A site that mixes exposed hydrophobic side chains with charges of both signs poses a double problem: a binder has to cover the nonpolar surface while finding partners for the charged groups around it. The target here, an HMA domain-containing protein from Bacteroidota, presented such a site, with hydrophobic and acidic residues along a helix and basic residues on the neighbouring strands.

Target sequence: MKTTVIETEIFCDHCSECESCDRNIFLRVDQNTKGVRKVKIDAETNTITVTYNSKKTNLEEIEKAIALSGFKANDVEPTEEAYNSLDGCCKK

Starting minibinder, 78 residues: MSEDEMEELVNRYFDRAEDIIDRPHEPGALEEARELYNEAYRFYKKLKKMKSTKRIKDIRRQLRLLLSPLRRFIRRLA

All structures and outcomes described here were predicted by computation, and none was checked in the laboratory.

In binder helix 1, F14 lay against target R37, and D15 and E18 formed salt bridges with it. Binder E18 also hydrogen-bonded to target N53, and binder D22 paired with target K56. In binder helix 3, R61 paired with target D22 and rested on target F26, L65 touched target F26 and K38, and S68 and R72 engaged target D30. Each mutant was made from and compared with the template, meaning the best design up to that point. All substitutions were in the binder.

## Mutant 1

F14->I + L65->F + R72->D underperformed the template by a wide margin in silico. The binder could not be placed reliably, so its new contacts were unknown. An aspartate at position 72 might have repelled target D30, the arginine's former partner, but the effects of the substitutions could not be separated.

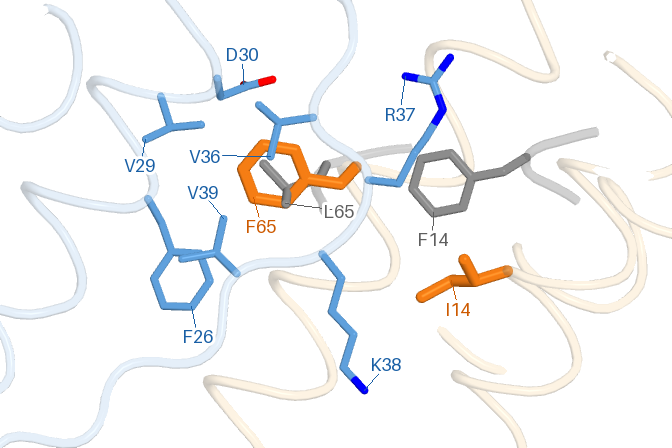
Binder L65->F and F14->I beside target F26, D30, R37 and K38, with old side chains in gray, new ones in orange and target residues in blue. In every panel, a dashed line is a polar contact in that particular model; only those that persist from model to model count as bonds in the text.

## Mutant 2

E18->Q + R61->K + S68->R was expected to be a much weaker binder, and no dependable model of the complex emerged. The substitutions removed a negative charge facing target R37, shortened the basic side chain at target D22 and F26, and put a bulky residue where serine had bonded to target D30. Any of these could have contributed.

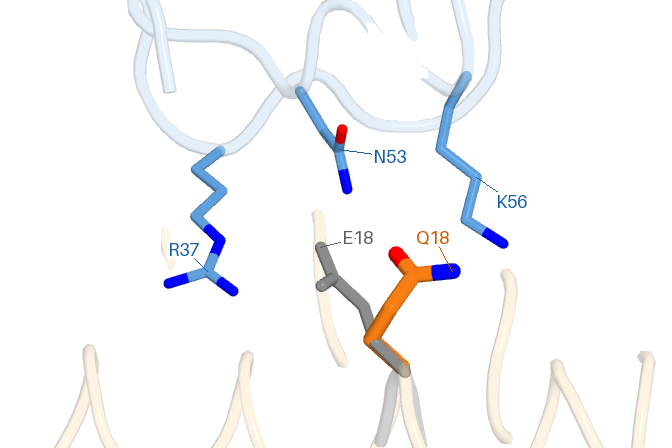
Binder E18->Q, overlaid on the template's pose, with target R37, N53 and K56.

## Mutant 3

L65->F alone was predicted to destabilize the complex. Leucine had contacted target F26 and K38, whereas phenylalanine reached target F26, V29, D30 and V39. Meanwhile, binder R61 lost its salt bridge to target D22, suggesting that the larger ring was accommodated at a neighbour's expense. The starting design remained the template.

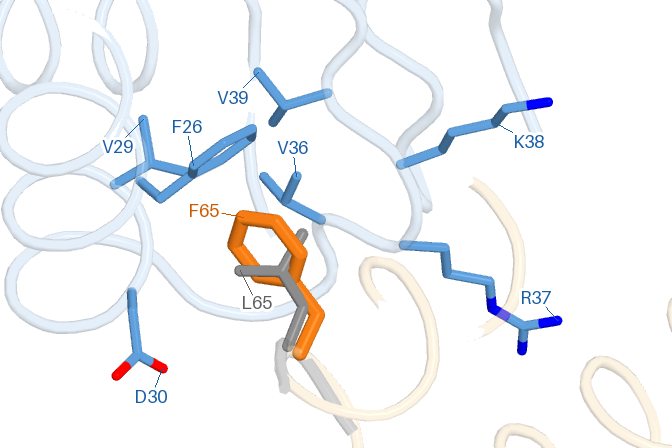
Binder L65->F among target F26, V29, D30, K38 and V39.

## Mutant 4

R61->W outperformed the template in silico and replaced it. Tryptophan gave up the salt bridge to target D22, kept the contact with target F26 and also lay against target R23. Elsewhere, binder E7 gained a salt bridge to target K38, and binder L65 met target D30. A broad indole ring can stack against both aromatic and arginine side chains, which plausibly repaid the lost charge pair.

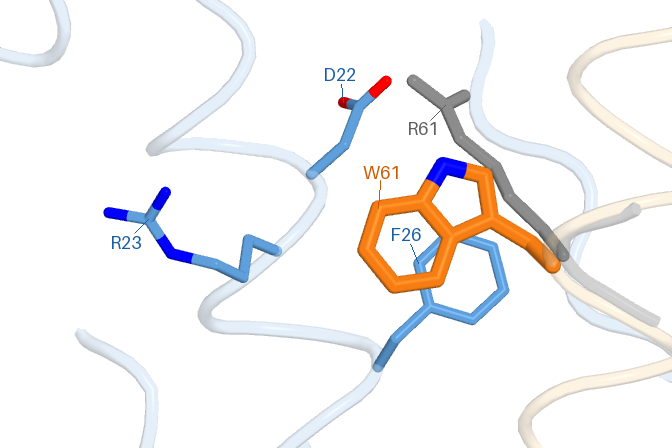
Binder R61->W beside target D22, R23 and F26.

## Mutant 5

L65->F, now in the presence of binder W61, was again inferior by the score and was dropped. The ring retained leucine's contacts with target F26 and D30 and added target V29 and V39, but binder R72 lost a hydrogen bond to the backbone of target D30. Once more, wider packing coincided with the loss of a polar contact nearby.

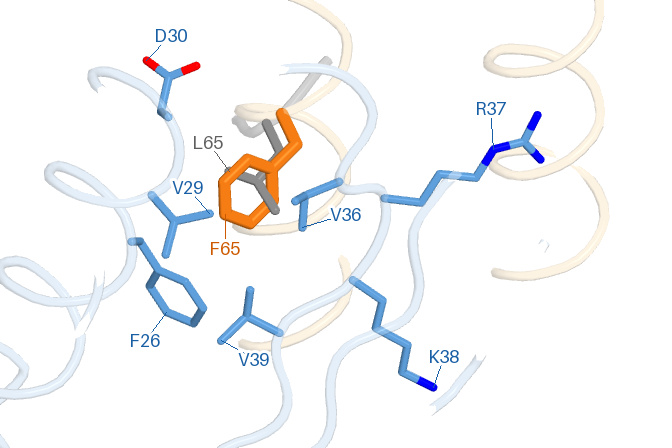
Binder L65->F with target F26, V29, D30 and V39.

## Mutant 6

F14->H + K57->R + L65->F was predicted to stabilize the complex, and all three substitutions entered the template. Histidine lay against target R37, as phenylalanine had. Binder K57 had lacked a steady partner, but arginine formed a salt bridge with target E19 and a hydrogen bond to the backbone of target S16. Binder F65 spread across target F26, V29, D30, V36, K38 and V39. Binder W61 exchanged target R23 for L27, while binder E18 lost touch with target N53 and K56.

Because L65->F had been unfavorable alone, its companions presumably either outweighed its cost or helped the ring settle differently. Their individual shares were not resolved.

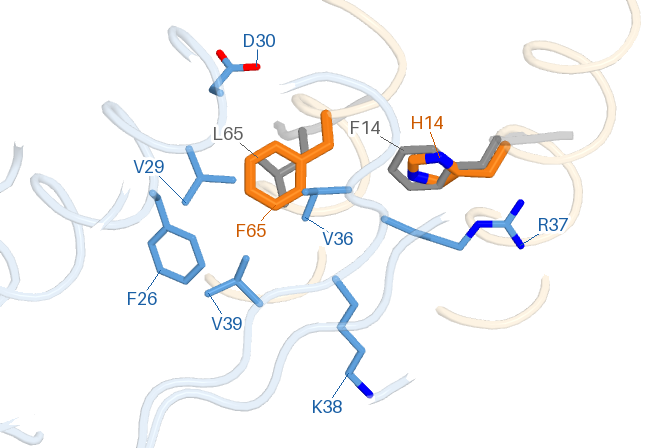
Binder L65->F and F14->H with target F26, V29, D30, V36, R37, K38 and V39.

## Mutant 7

E7->K + S52->Y + F65->M was far inferior by the score, and the binder's position became uncertain. Lysine put a positive charge where glutamate had paired with target K38, and methionine replaced a broadly packed ring. Binder S52, in a loop, had only grazed target E19. Charge repulsion and poorer packing were both plausible causes.

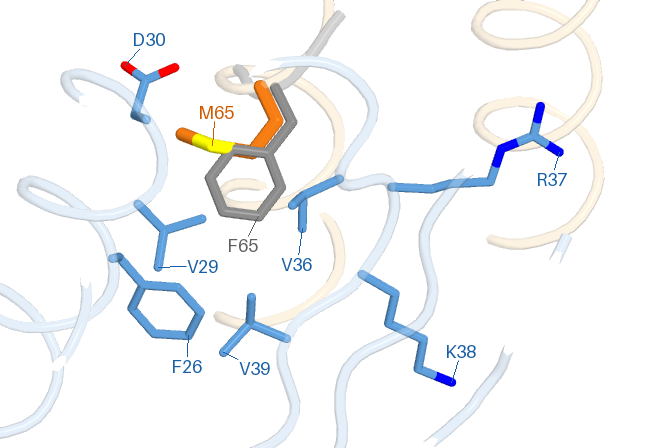
Binder F65->M, superimposed on the template's pose, with target F26, V29, V36 and V39.

## Mutant 8

E18->D performed about as well as the template in silico. The shorter aspartate preserved the salt bridge to target R37 and added another to target K56, with no evident net benefit. Either acid appeared to serve here, and the template kept E18.

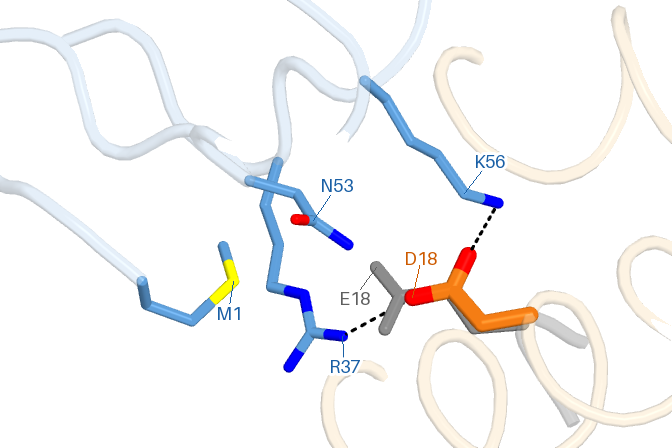
Binder E18->D near target M1, R37, N53 and K56.

## Mutant 9

With D58->E, the design was expected to be a stronger binder, and it became the template. Aspartate had scarcely reached target F26 and K40, whereas glutamate rested against K40. The extra methylene probably supplied the reach to this oppositely charged residue, although the contact was packing and no salt bridge was seen. Binder R57 also switched its salt bridge from target E19 to target D22.

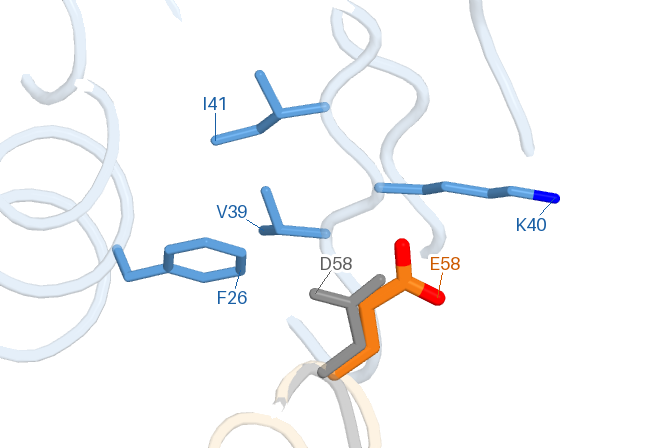
Binder D58->E beside target F26, V39, K40 and I41.

## Mutant 10

E18->R was predicted to destabilize the complex severely. The salt bridge to target R37 gave way to a close approach of positive charges, and binder R57 returned from target D22 to target E19. Given that aspartate had been tolerated at position 18, the sign of the charge seemed to matter more than the exact length of the side chain.

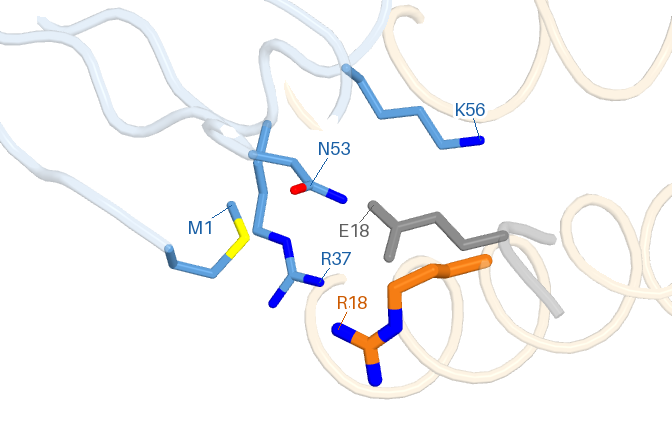
Binder E18->R near target M1, R37, N53 and K56.

## Mutant 11

D15->Q + W61->L + F65->D greatly underperformed in silico and yielded no trustworthy binding geometry. It neutralized a partner of target R37, shrank the side chain covering target F26 and L27, and introduced a carboxylate where a ring had lain among the target's valines and D30. Burying an acid there would probably be costly, although that substitution was not tried alone.

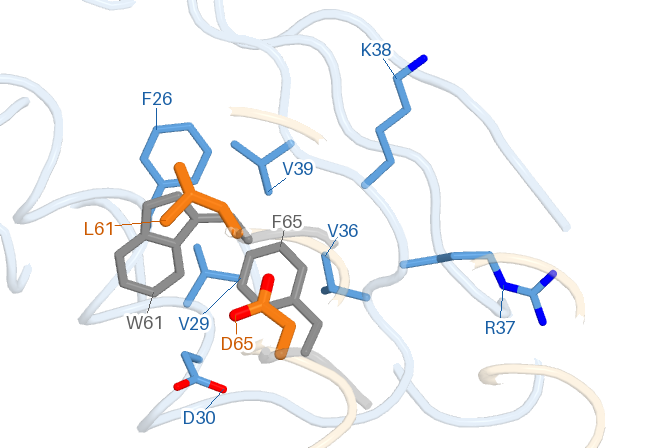
Binder F65->D and W61->L, overlaid on the template's pose, with target F26, V29, D30, V36 and V39.

## Mutant 12

E7->L + R57->Y + R64->F was roughly level with the template by the score and was not carried forward. Leucine lost the salt bridge to target K38. Tyrosine stayed against target F26 but made a hydrogen bond to target D22 in place of a salt bridge. Phenylalanine removed a positive charge near target R23 and touched target L27 and D30.

Elsewhere, binder F65 gained target F26 but lost target K38, and binder R72 paired with target D30. Binder W61 left target L27, and binder K54 lost its hydrogen bond to the backbone of target I41. The gains and losses may have cancelled.

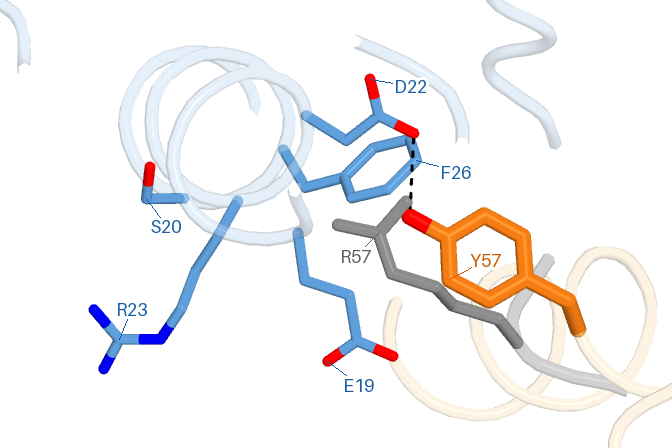
Binder R57->Y with target E19, D22, R23 and F26.

## Mutant 13

E7->Y was expected to give a weaker binder. Tyrosine lay against target K38 but could not reproduce glutamate's salt bridge. Binder R57 gained a salt bridge to target E19, binder W61 reached target D30, and binder R64 was no longer close to target R23. These apparent benefits did not compensate, which suggested that the charge pair at position 7 was valuable.

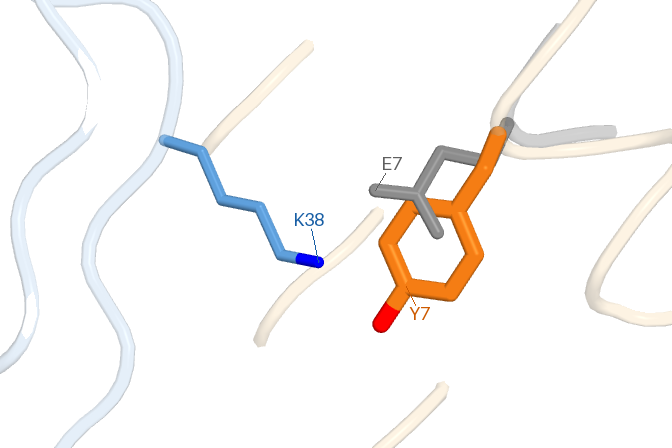
Binder E7->Y beside target K38.

## Mutant 14

D15->Q underperformed the template in silico. Aspartate had formed a salt bridge with target R37, which the neutral glutamine only brushed. The contacts of binder R57, W61 and R64 changed just as in the previous mutant. Target R37 thus seemed to favor an acid at position 15 even with binder E18 still present.

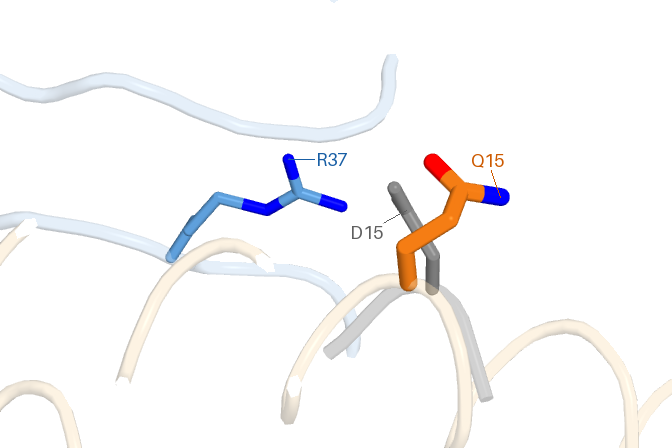
Binder D15->Q beside target R37.

## Mutant 15

By the score, F65->M was inferior to the template. Methionine kept the contacts with target V29, D30, V36 and V39 and added target F26, but lost target R37 and K38. The salt bridge from binder R57 to target D22 also disappeared. A flexible chain apparently covered this patch less effectively than a flat ring.

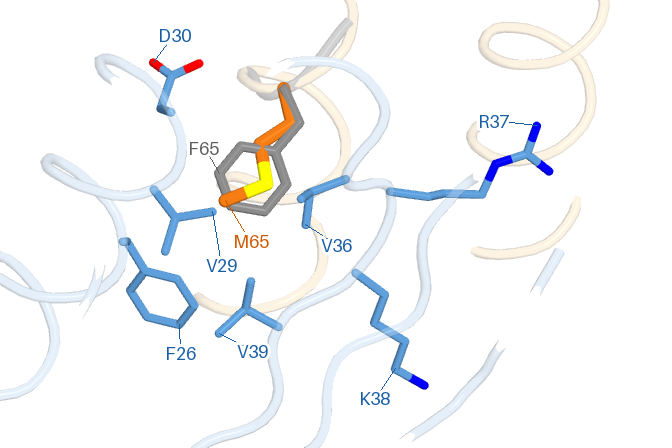
Binder F65->M among target F26, V29, D30, V36, R37, K38 and V39.

## Mutant 16

F65->I was predicted to destabilize the complex greatly. Isoleucine made only glancing contact with target D30, V36, R37 and V39, where the ring had been well seated, and binder R57 again lost its salt bridge to target D22. Hydrophobicity alone seemed insufficient, as the short, beta-branched side chain probably could not reach far enough.

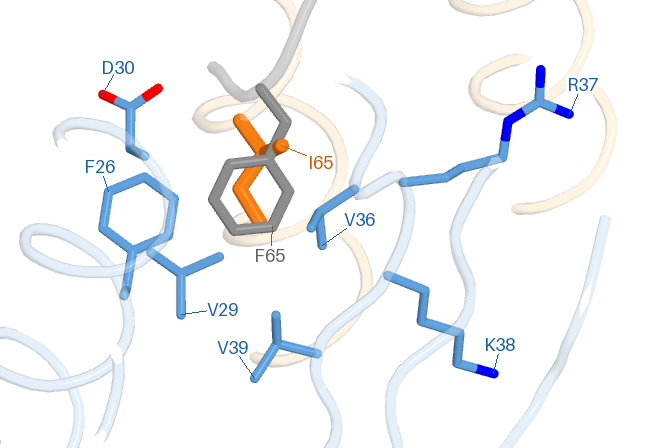
Binder F65->I among target V29, D30, V36, R37 and V39.

## The resulting design

The best design was mutant 9, which carried F14->H + K57->R + D58->E + R61->W + L65->F relative to the start. It outperformed the starting design by a large margin in silico, and its interface was modelled with confidence.

Final sequence: MSEDEMEELVNRYHDRAEDIIDRPHEPGALEEARELYNEAYRFYKKLKKMKSTKRIREIRWQLRFLLSPLRRFIRRLA

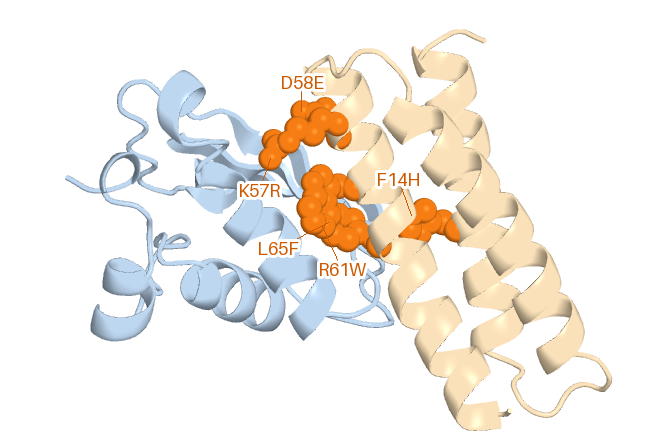
The whole final complex, with the target in pale blue, the binder in pale orange and side chains that differ from the start as orange spheres.

## What the target favored

The predictions favored an aromatic centre on binder helix 3, with tryptophan at 61 over target F26 and L27, and phenylalanine at 65 over target V29, V36 and V39. The latter depended on context: it surpassed methionine and isoleucine in the final template, but displaced leucine only together with binder H14 and R57. Beside this centre, glutamate was preferred to aspartate at 58, facing target K40, and arginine at 57 paired with target D22 or E19.

On binder helix 1, the predictions favored acids opposite the target's basic strand: glutamate at 7 for target K38, and aspartate at 15 and either acid at 18 for target R37. They argued against neutralizing position 7 or 15, and most strongly against a positive charge at 18 or a short, beta-branched side chain at 65.